# Substitutions in a minibinder against inosine-5'-monophosphate dehydrogenase

The target is inosine-5'-monophosphate dehydrogenase from an uncultured archaeon.

Target sequence: MEESKWIREQRKKLDLTQGRLAKMAGVSQSLVAKIEAGSIDAAYSKVKRIIDTLEAAQFSREKAAKDIMHSGVSAISPKETVHAAAQKMRQLGISQLPVVDSGHVVGSISEQAMLAHFSTERGKASSLKVGDIMEEAFPTALISTPLSAIASLLRHHPAVLVMDKGRIAGIITKADILKAI

Starting binder sequence: MSGKVRDTTVVNLAPGITAIIDFRSDGSVVIIINKRRFFGSESEEVYLESIKDPKSRRLVQKEIDKYLKILKKYQ

The two are predicted to dock like this:
């Protein structure tokens, strides 16, 4: 790969001058210019500092969870019945709910979990409490978490809860991340 | 298997650097520092004490303490 041309392209995309990049990376401006021109065999550590600096600048511009999350998260108490959870899921058109007790996220419940217990509890699933069958909580992320990290979590989870100062600030689904990219 | 992931929390430490905190069923806590690169990412499992940046260490510690407090309440 022509690393020197790629470095120049990334710098320009970020609207940085060679001098500004050099200052940020802790190297001389002439070194940046020579690396971009391909006219020097620079030490790996100095090239790495330039690339690390470009990466930090690029990723600081990335949208975060707070920029795409849905506030007003619908949740259910572990003390409510499975029947109430099913009704809430139907009303909201969703297949999973976070389980919250006294402001704390304590688990999750899904249509699949309810179906599993229905087949073994022989008609008693609707009288069970959410706390009796709830599963692990959705993964959580702080409001500043970059979308790329959220997307990575969503590969293996149906939703991510967004937290701010110990409270649920929002929720992000696979559909939400796909819409934002 | 012993040590299945039970809960996960992600904390943003710096641009392109996140801590993934896995709370496992055997009571262990695994901290993975993920650093994004232009092509791919680098991940390293670390101990809390090995996190050199004090601000990052405090952020990770705070999330661990919060989880453990909730766990004690619901044991």

Every structure and binding outcome here comes from prediction rather than measurement.

## 1. D7Q

For the D7Q candidate, predicted affinity rises sharply relative to the starting sequence. Aspartate, in the binder's first strand, hydrogen-bonds to the backbone of target A137. The longer, neutral glutamine reaches the backbone of target F138 instead, while binder R6 gains a backbone hydrogen bond with A137. This extended pairing plausibly explains the gain, and the candidate becomes the parent sequence.

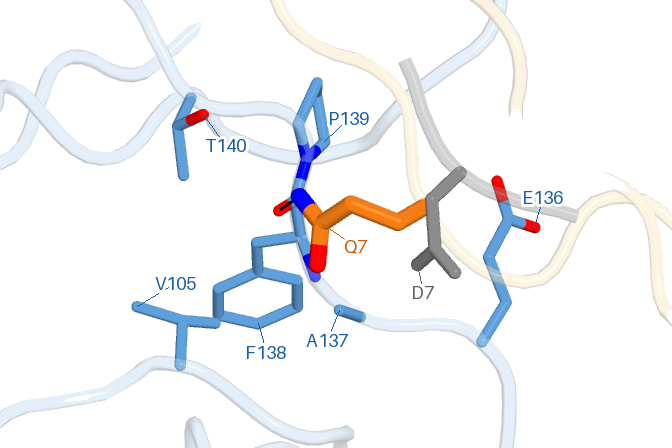
D7Q near target A137, F138 and T140, with the old side chain gray, the new one orange and target residues blue. These views use one predicted model apiece and draw its polar contacts as dashes; the text goes by what most predictions agree on, which may be fewer bonds.

## 2. F38I + Y67L

This candidate is predicted to bind worse than the parent sequence. In the binder's loop, isoleucine still touches target W6 and E55 but loses phenylalanine's contacts with I51, L54 and Q58. In the helix, leucine lacks the hydroxyl to keep tyrosine's hydrogen bond to target T140. Either loss could be responsible.

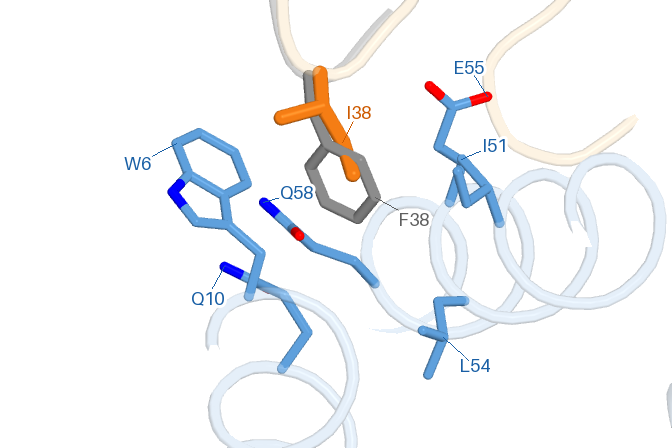
F38I beside target W6, I51, L54, E55 and Q58.

## 3. Q7N + R37K

One would expect Q7N + R37K to bind more weakly than the parent sequence. The shorter asparagine bonds to the backbone of target V105 instead of F138. Lysine at binder loop position 37 preserves the salt bridges to target D52 and E55. This candidate alone cannot apportion the loss.

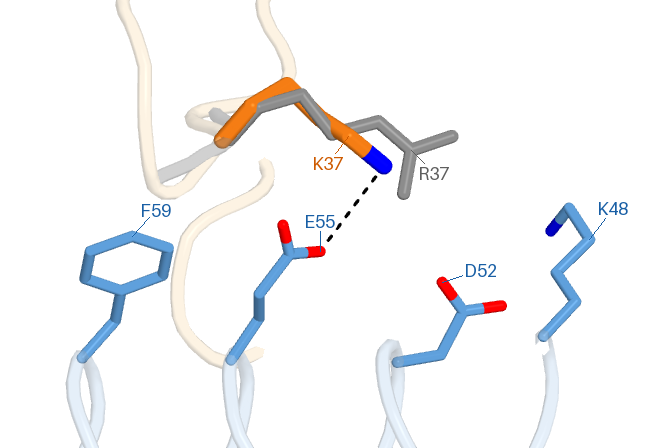
R37K beside target K48, D52, E55 and F59.

## 4. P15G + F38H

Relative to the parent sequence, P15G + F38H makes a poorer predicted binder. Glycine gives up the loop proline's packing against target A56, F59 and S60, and the more polar histidine retains only target W6 and I51. Binder R36 also loses its hold on target S148. Reduced packing by both loops is a likely cause.

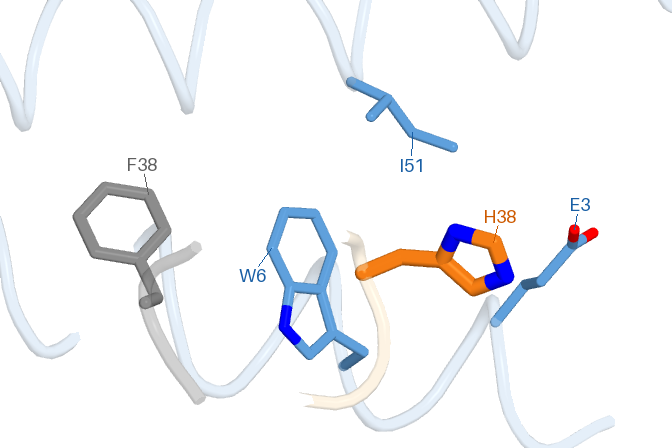
F38H near target E3, W6 and I51, with the old binder laid onto the new pose.

## 5. R37K

With R37K alone, predicted affinity falls below that of the parent sequence. The salt bridges to target D52 and E55 survive, although binder F39 leaves target W6. The contacts offer no clear explanation, but arginine's broad guanidinium group may engage the two carboxylates better than lysine's amine.

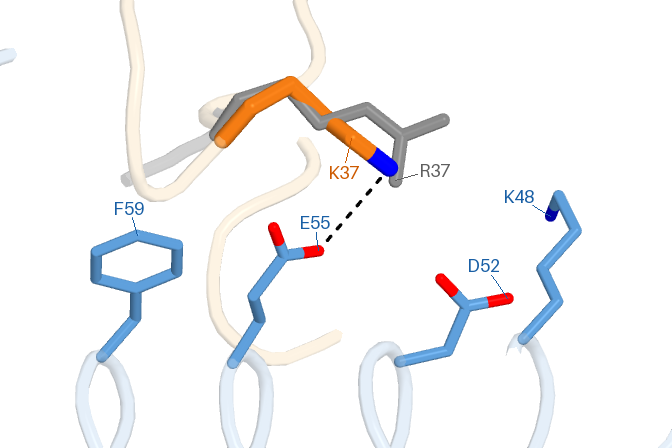
R37K with target K48, D52, E55 and F59.

## 6. F39R

The F39R candidate is predicted to bind better than the parent sequence. The loop phenylalanine rests against target W6, whereas arginine finds no lasting partner, so direct contacts do not explain the gain. Longer-range attraction to acidic target residues is one possibility. F39R is carried forward.

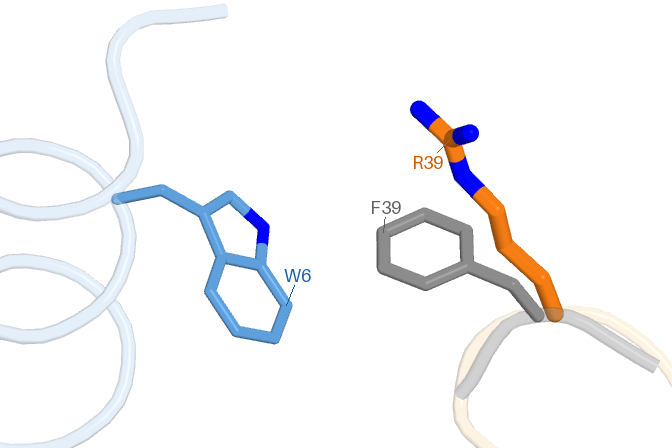
F39R near target W6.

## 7. N12P + F38L

One would expect N12P + F38L to bind more tightly than the parent sequence. In the first strand, proline exchanges asparagine's contact with target P146 for packing against L142, S144 and T145. Leucine keeps most of phenylalanine's contacts on the target helices, trading I51 for Q10 and F59. Binder R39 now touches target W6 and forms a salt bridge with E3. Neither substitution can take sole credit, and both join the parent sequence.

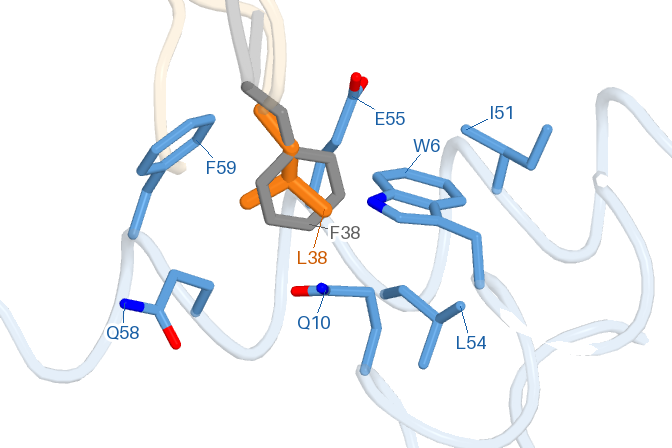
F38L among target W6, Q10, I51, L54, E55, Q58 and F59.

## 8. P12Y + Y74I

P12Y + Y74I makes a far poorer predicted binder than the parent sequence. Tyrosine at 12 touches target P146 but abandons proline's contacts. In the binder helix, Y74 lies against target P78, D101, V106 and M134 and hydrogen-bonds to D101; isoleucine reaches only V106. Binder Q7 and T9 also lose hydrogen bonds to the target backbone, suggesting widespread loosening.

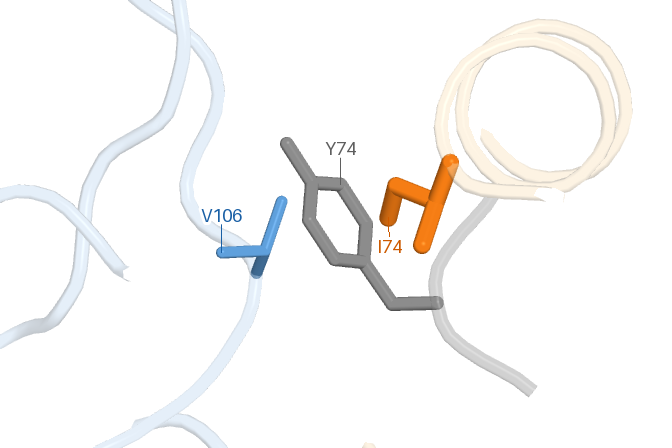
Y74I near target V106, with the old binder superimposed on the new pose.

## 9. Y74K

For Y74K, predicted affinity drops relative to the parent sequence. Lysine might seem a natural partner for target D101, yet it touches only V106, and binder R6 and T9 lose hydrogen bonds to the target backbone. The site appears to prefer a broad ring with a hydroxyl over a flexible charged chain.

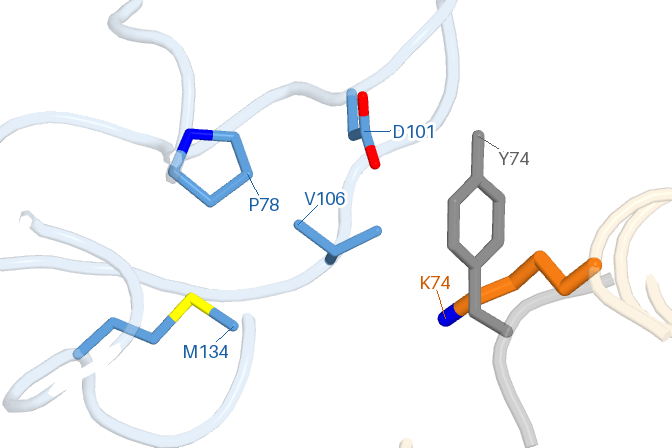
Y74K beside target P78, D101, V106 and M134.

## 10. R6M + T18A

This candidate is expected to bind less well than the parent sequence. Methionine preserves the backbone pairing with target A137, though binder V5 loses contact with target E136. In the second strand, the small alanine no longer reaches target P146. Lost packing may explain the result, but neither substitution is isolated.

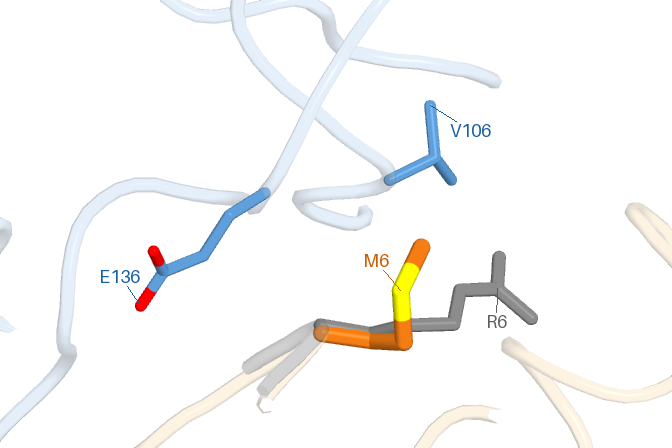
R6M near target V106 and E136.

## 11. Q7V + R37P

One would expect Q7V + R37P to bind far more weakly than the parent sequence. Valine touches target V106, but its side chain cannot hydrogen-bond to F138. Proline removes the salt bridges to target D52 and E55, and binder R36 loses its own to target E62, perhaps because proline constrains the loop.

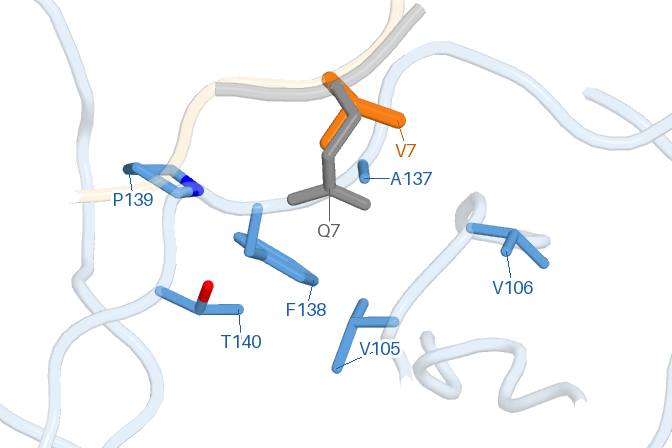
Q7V near target V106, A137, F138 and T140.

## 12. R6H + I70Q

Relative to the parent sequence, R6H + I70Q gives a weaker binder in prediction. Histidine only grazes the target, and its backbone pairing with A137 disappears, as do hydrogen bonds from binder Q7 and T9 to the target backbone. Glutamine in the helix keeps contact with target H104 and adds V106, apparently without compensating.

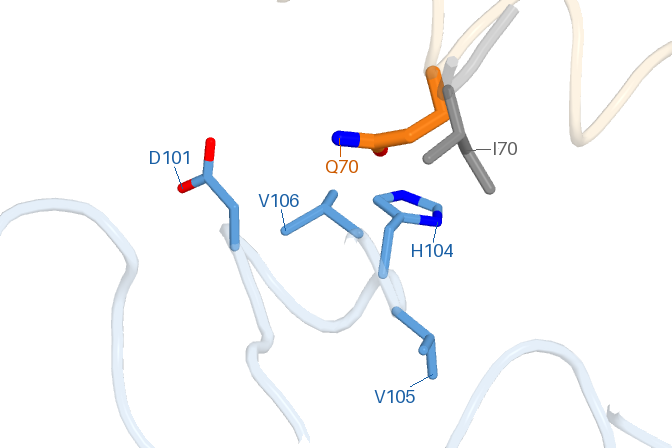
I70Q beside target D101, H104, V105 and V106.

## 13. I20V

For I20V, predicted affinity stays about level with the parent sequence. Neither side chain at this second-strand position contacts the target consistently, which probably explains why trimming it matters little. The substitution is not retained.

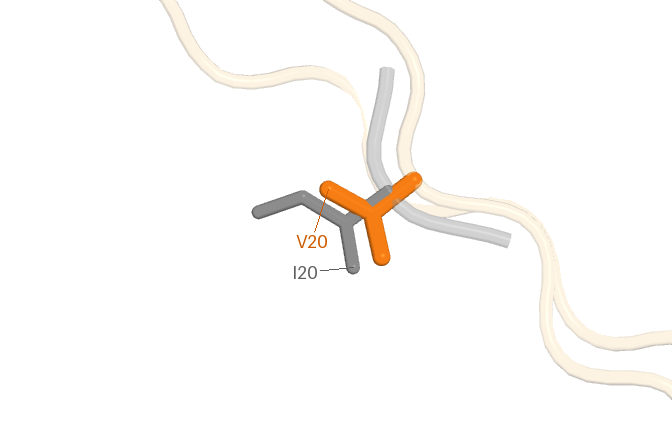
I20V, with no target residue close enough to draw.

## 14. R6F + Y74F

This candidate is predicted to bind worse than the parent sequence. Binder F6 keeps the backbone pairing with target A137. Removing the hydroxyl at 74 eliminates the hydrogen bond to target D101, and contacts with P78 and M134 go too. This fits a specific preference for tyrosine, although R6F may contribute.

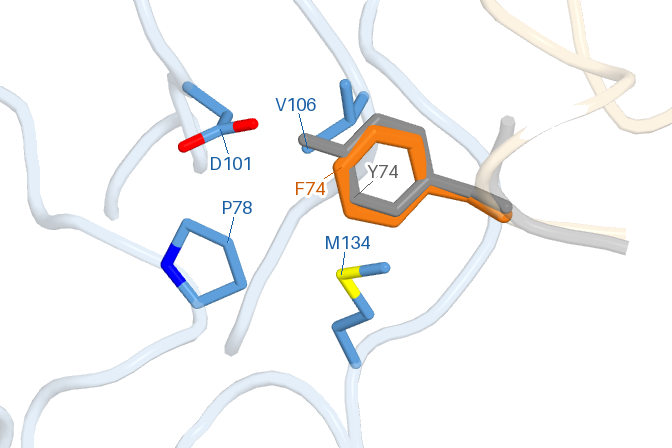
Y74F beside target P78, D101, V106 and M134.

## 15. R36I

One would expect R36I to bind less tightly than the parent sequence. In the third strand, isoleucine still lies against target F59, but it cannot reproduce arginine's salt bridge to E62 or hydrogen bond to S148. Binder R39 also loses its salt bridge to target E3. Nonpolar contact alone seems insufficient here.

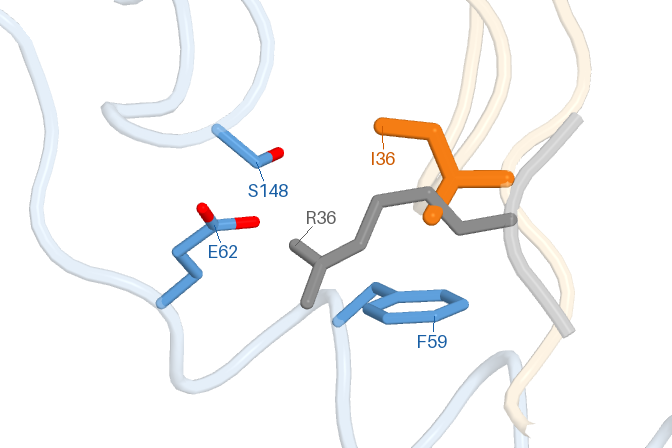
R36I near target F59, E62 and S148.

## 16. K35R + L38I

K35R + L38I yields a binder predicted to be about equivalent to the parent sequence. Arginine in the third strand avoids lysine's close approach to the like-charged target K48. Isoleucine keeps target W6, Q10, E55 and Q58 but loses L54 and F59. The effects may be small or may cancel, and neither substitution is kept.

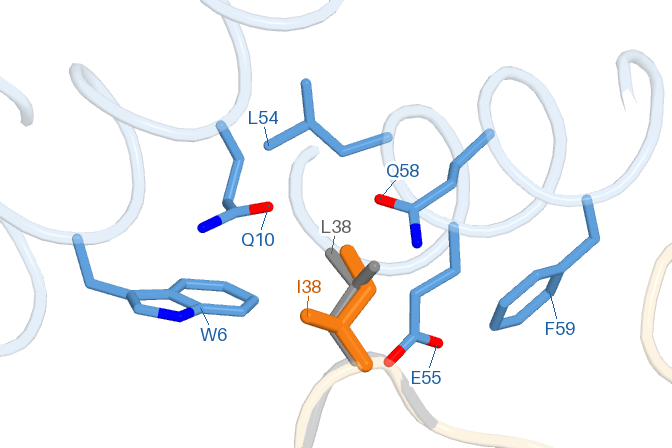
L38I among target W6, Q10, L54, E55, Q58 and F59.

## 17. Q7K

With Q7K, predicted affinity remains close to that of the parent sequence. Lysine keeps the hydrogen bond to the target F138 backbone and adds others to V105 and T140, while binder Y67 loses its bond to T140. Reaching F138 may matter more than adding partners. Glutamine stays in the parent sequence.

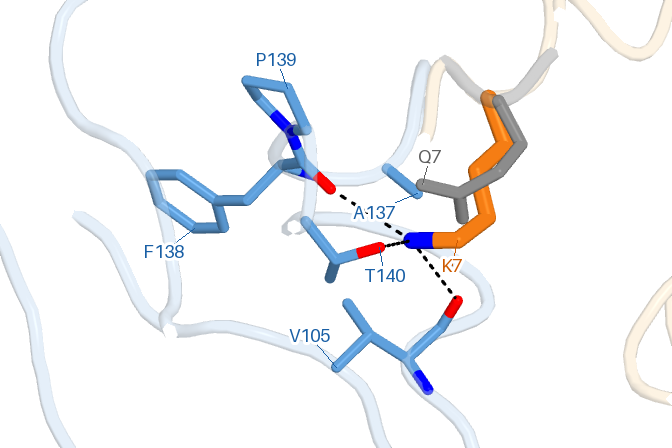
Q7K near target V105, A137, F138 and T140.

## 18. P12Q + P15M

This candidate is expected to bind far worse than the parent sequence. Glutamine touches target P146 in place of L142, S144 and T145, while methionine preserves the contacts with target A56, F59 and S60. Beyond the lost packing, removing both prolines may leave this binder segment more flexible and costlier to order.

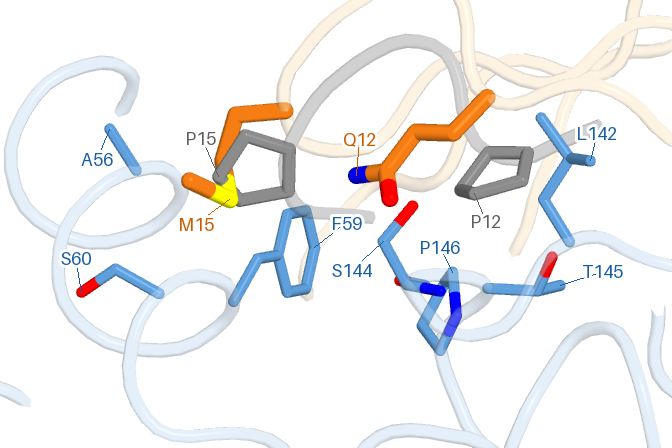
P15M and P12Q near target A56, F59, S60, L142, S144, T145 and P146.

## The resulting design

The best design carries D7Q + N12P + F38L + F39R and is predicted to bind far better than the starting sequence.

Final binder sequence: MSGKVRQTTVVPLAPGITAIIDFRSDGSVVIIINKRRLRGSESEEVYLESIKDPKSRRLVQKEIDKYLKILKKYQ

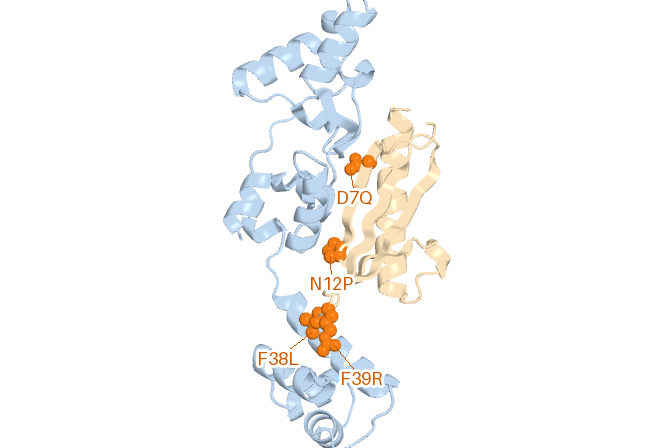
The final complex, with the target pale blue, the binder pale orange and the substituted side chains as orange spheres.

## What the predictions favor

The predictions favor a binder whose first strand pairs with the backbone of target A137 and T140, with a long polar side chain, glutamine or lysine, at position 7 to reach target F138. Prolines at binder positions 12 and 15 appear to supply compact packing, though neither is tested alone.

Arginines suit binder positions 36, 37 and 39, facing target E62, the D52 and E55 pair, and E3, respectively. Binder position 38 favors a hydrophobic residue such as leucine against the target helices. In the binder helix, Y74 offers both a ring for packing and a hydroxyl for target D101.

The substitutions to avoid are those that shorten position 7, replace both prolines, remove Y74, or exchange R36 or R37, where even the conservative R37K lowers predicted affinity.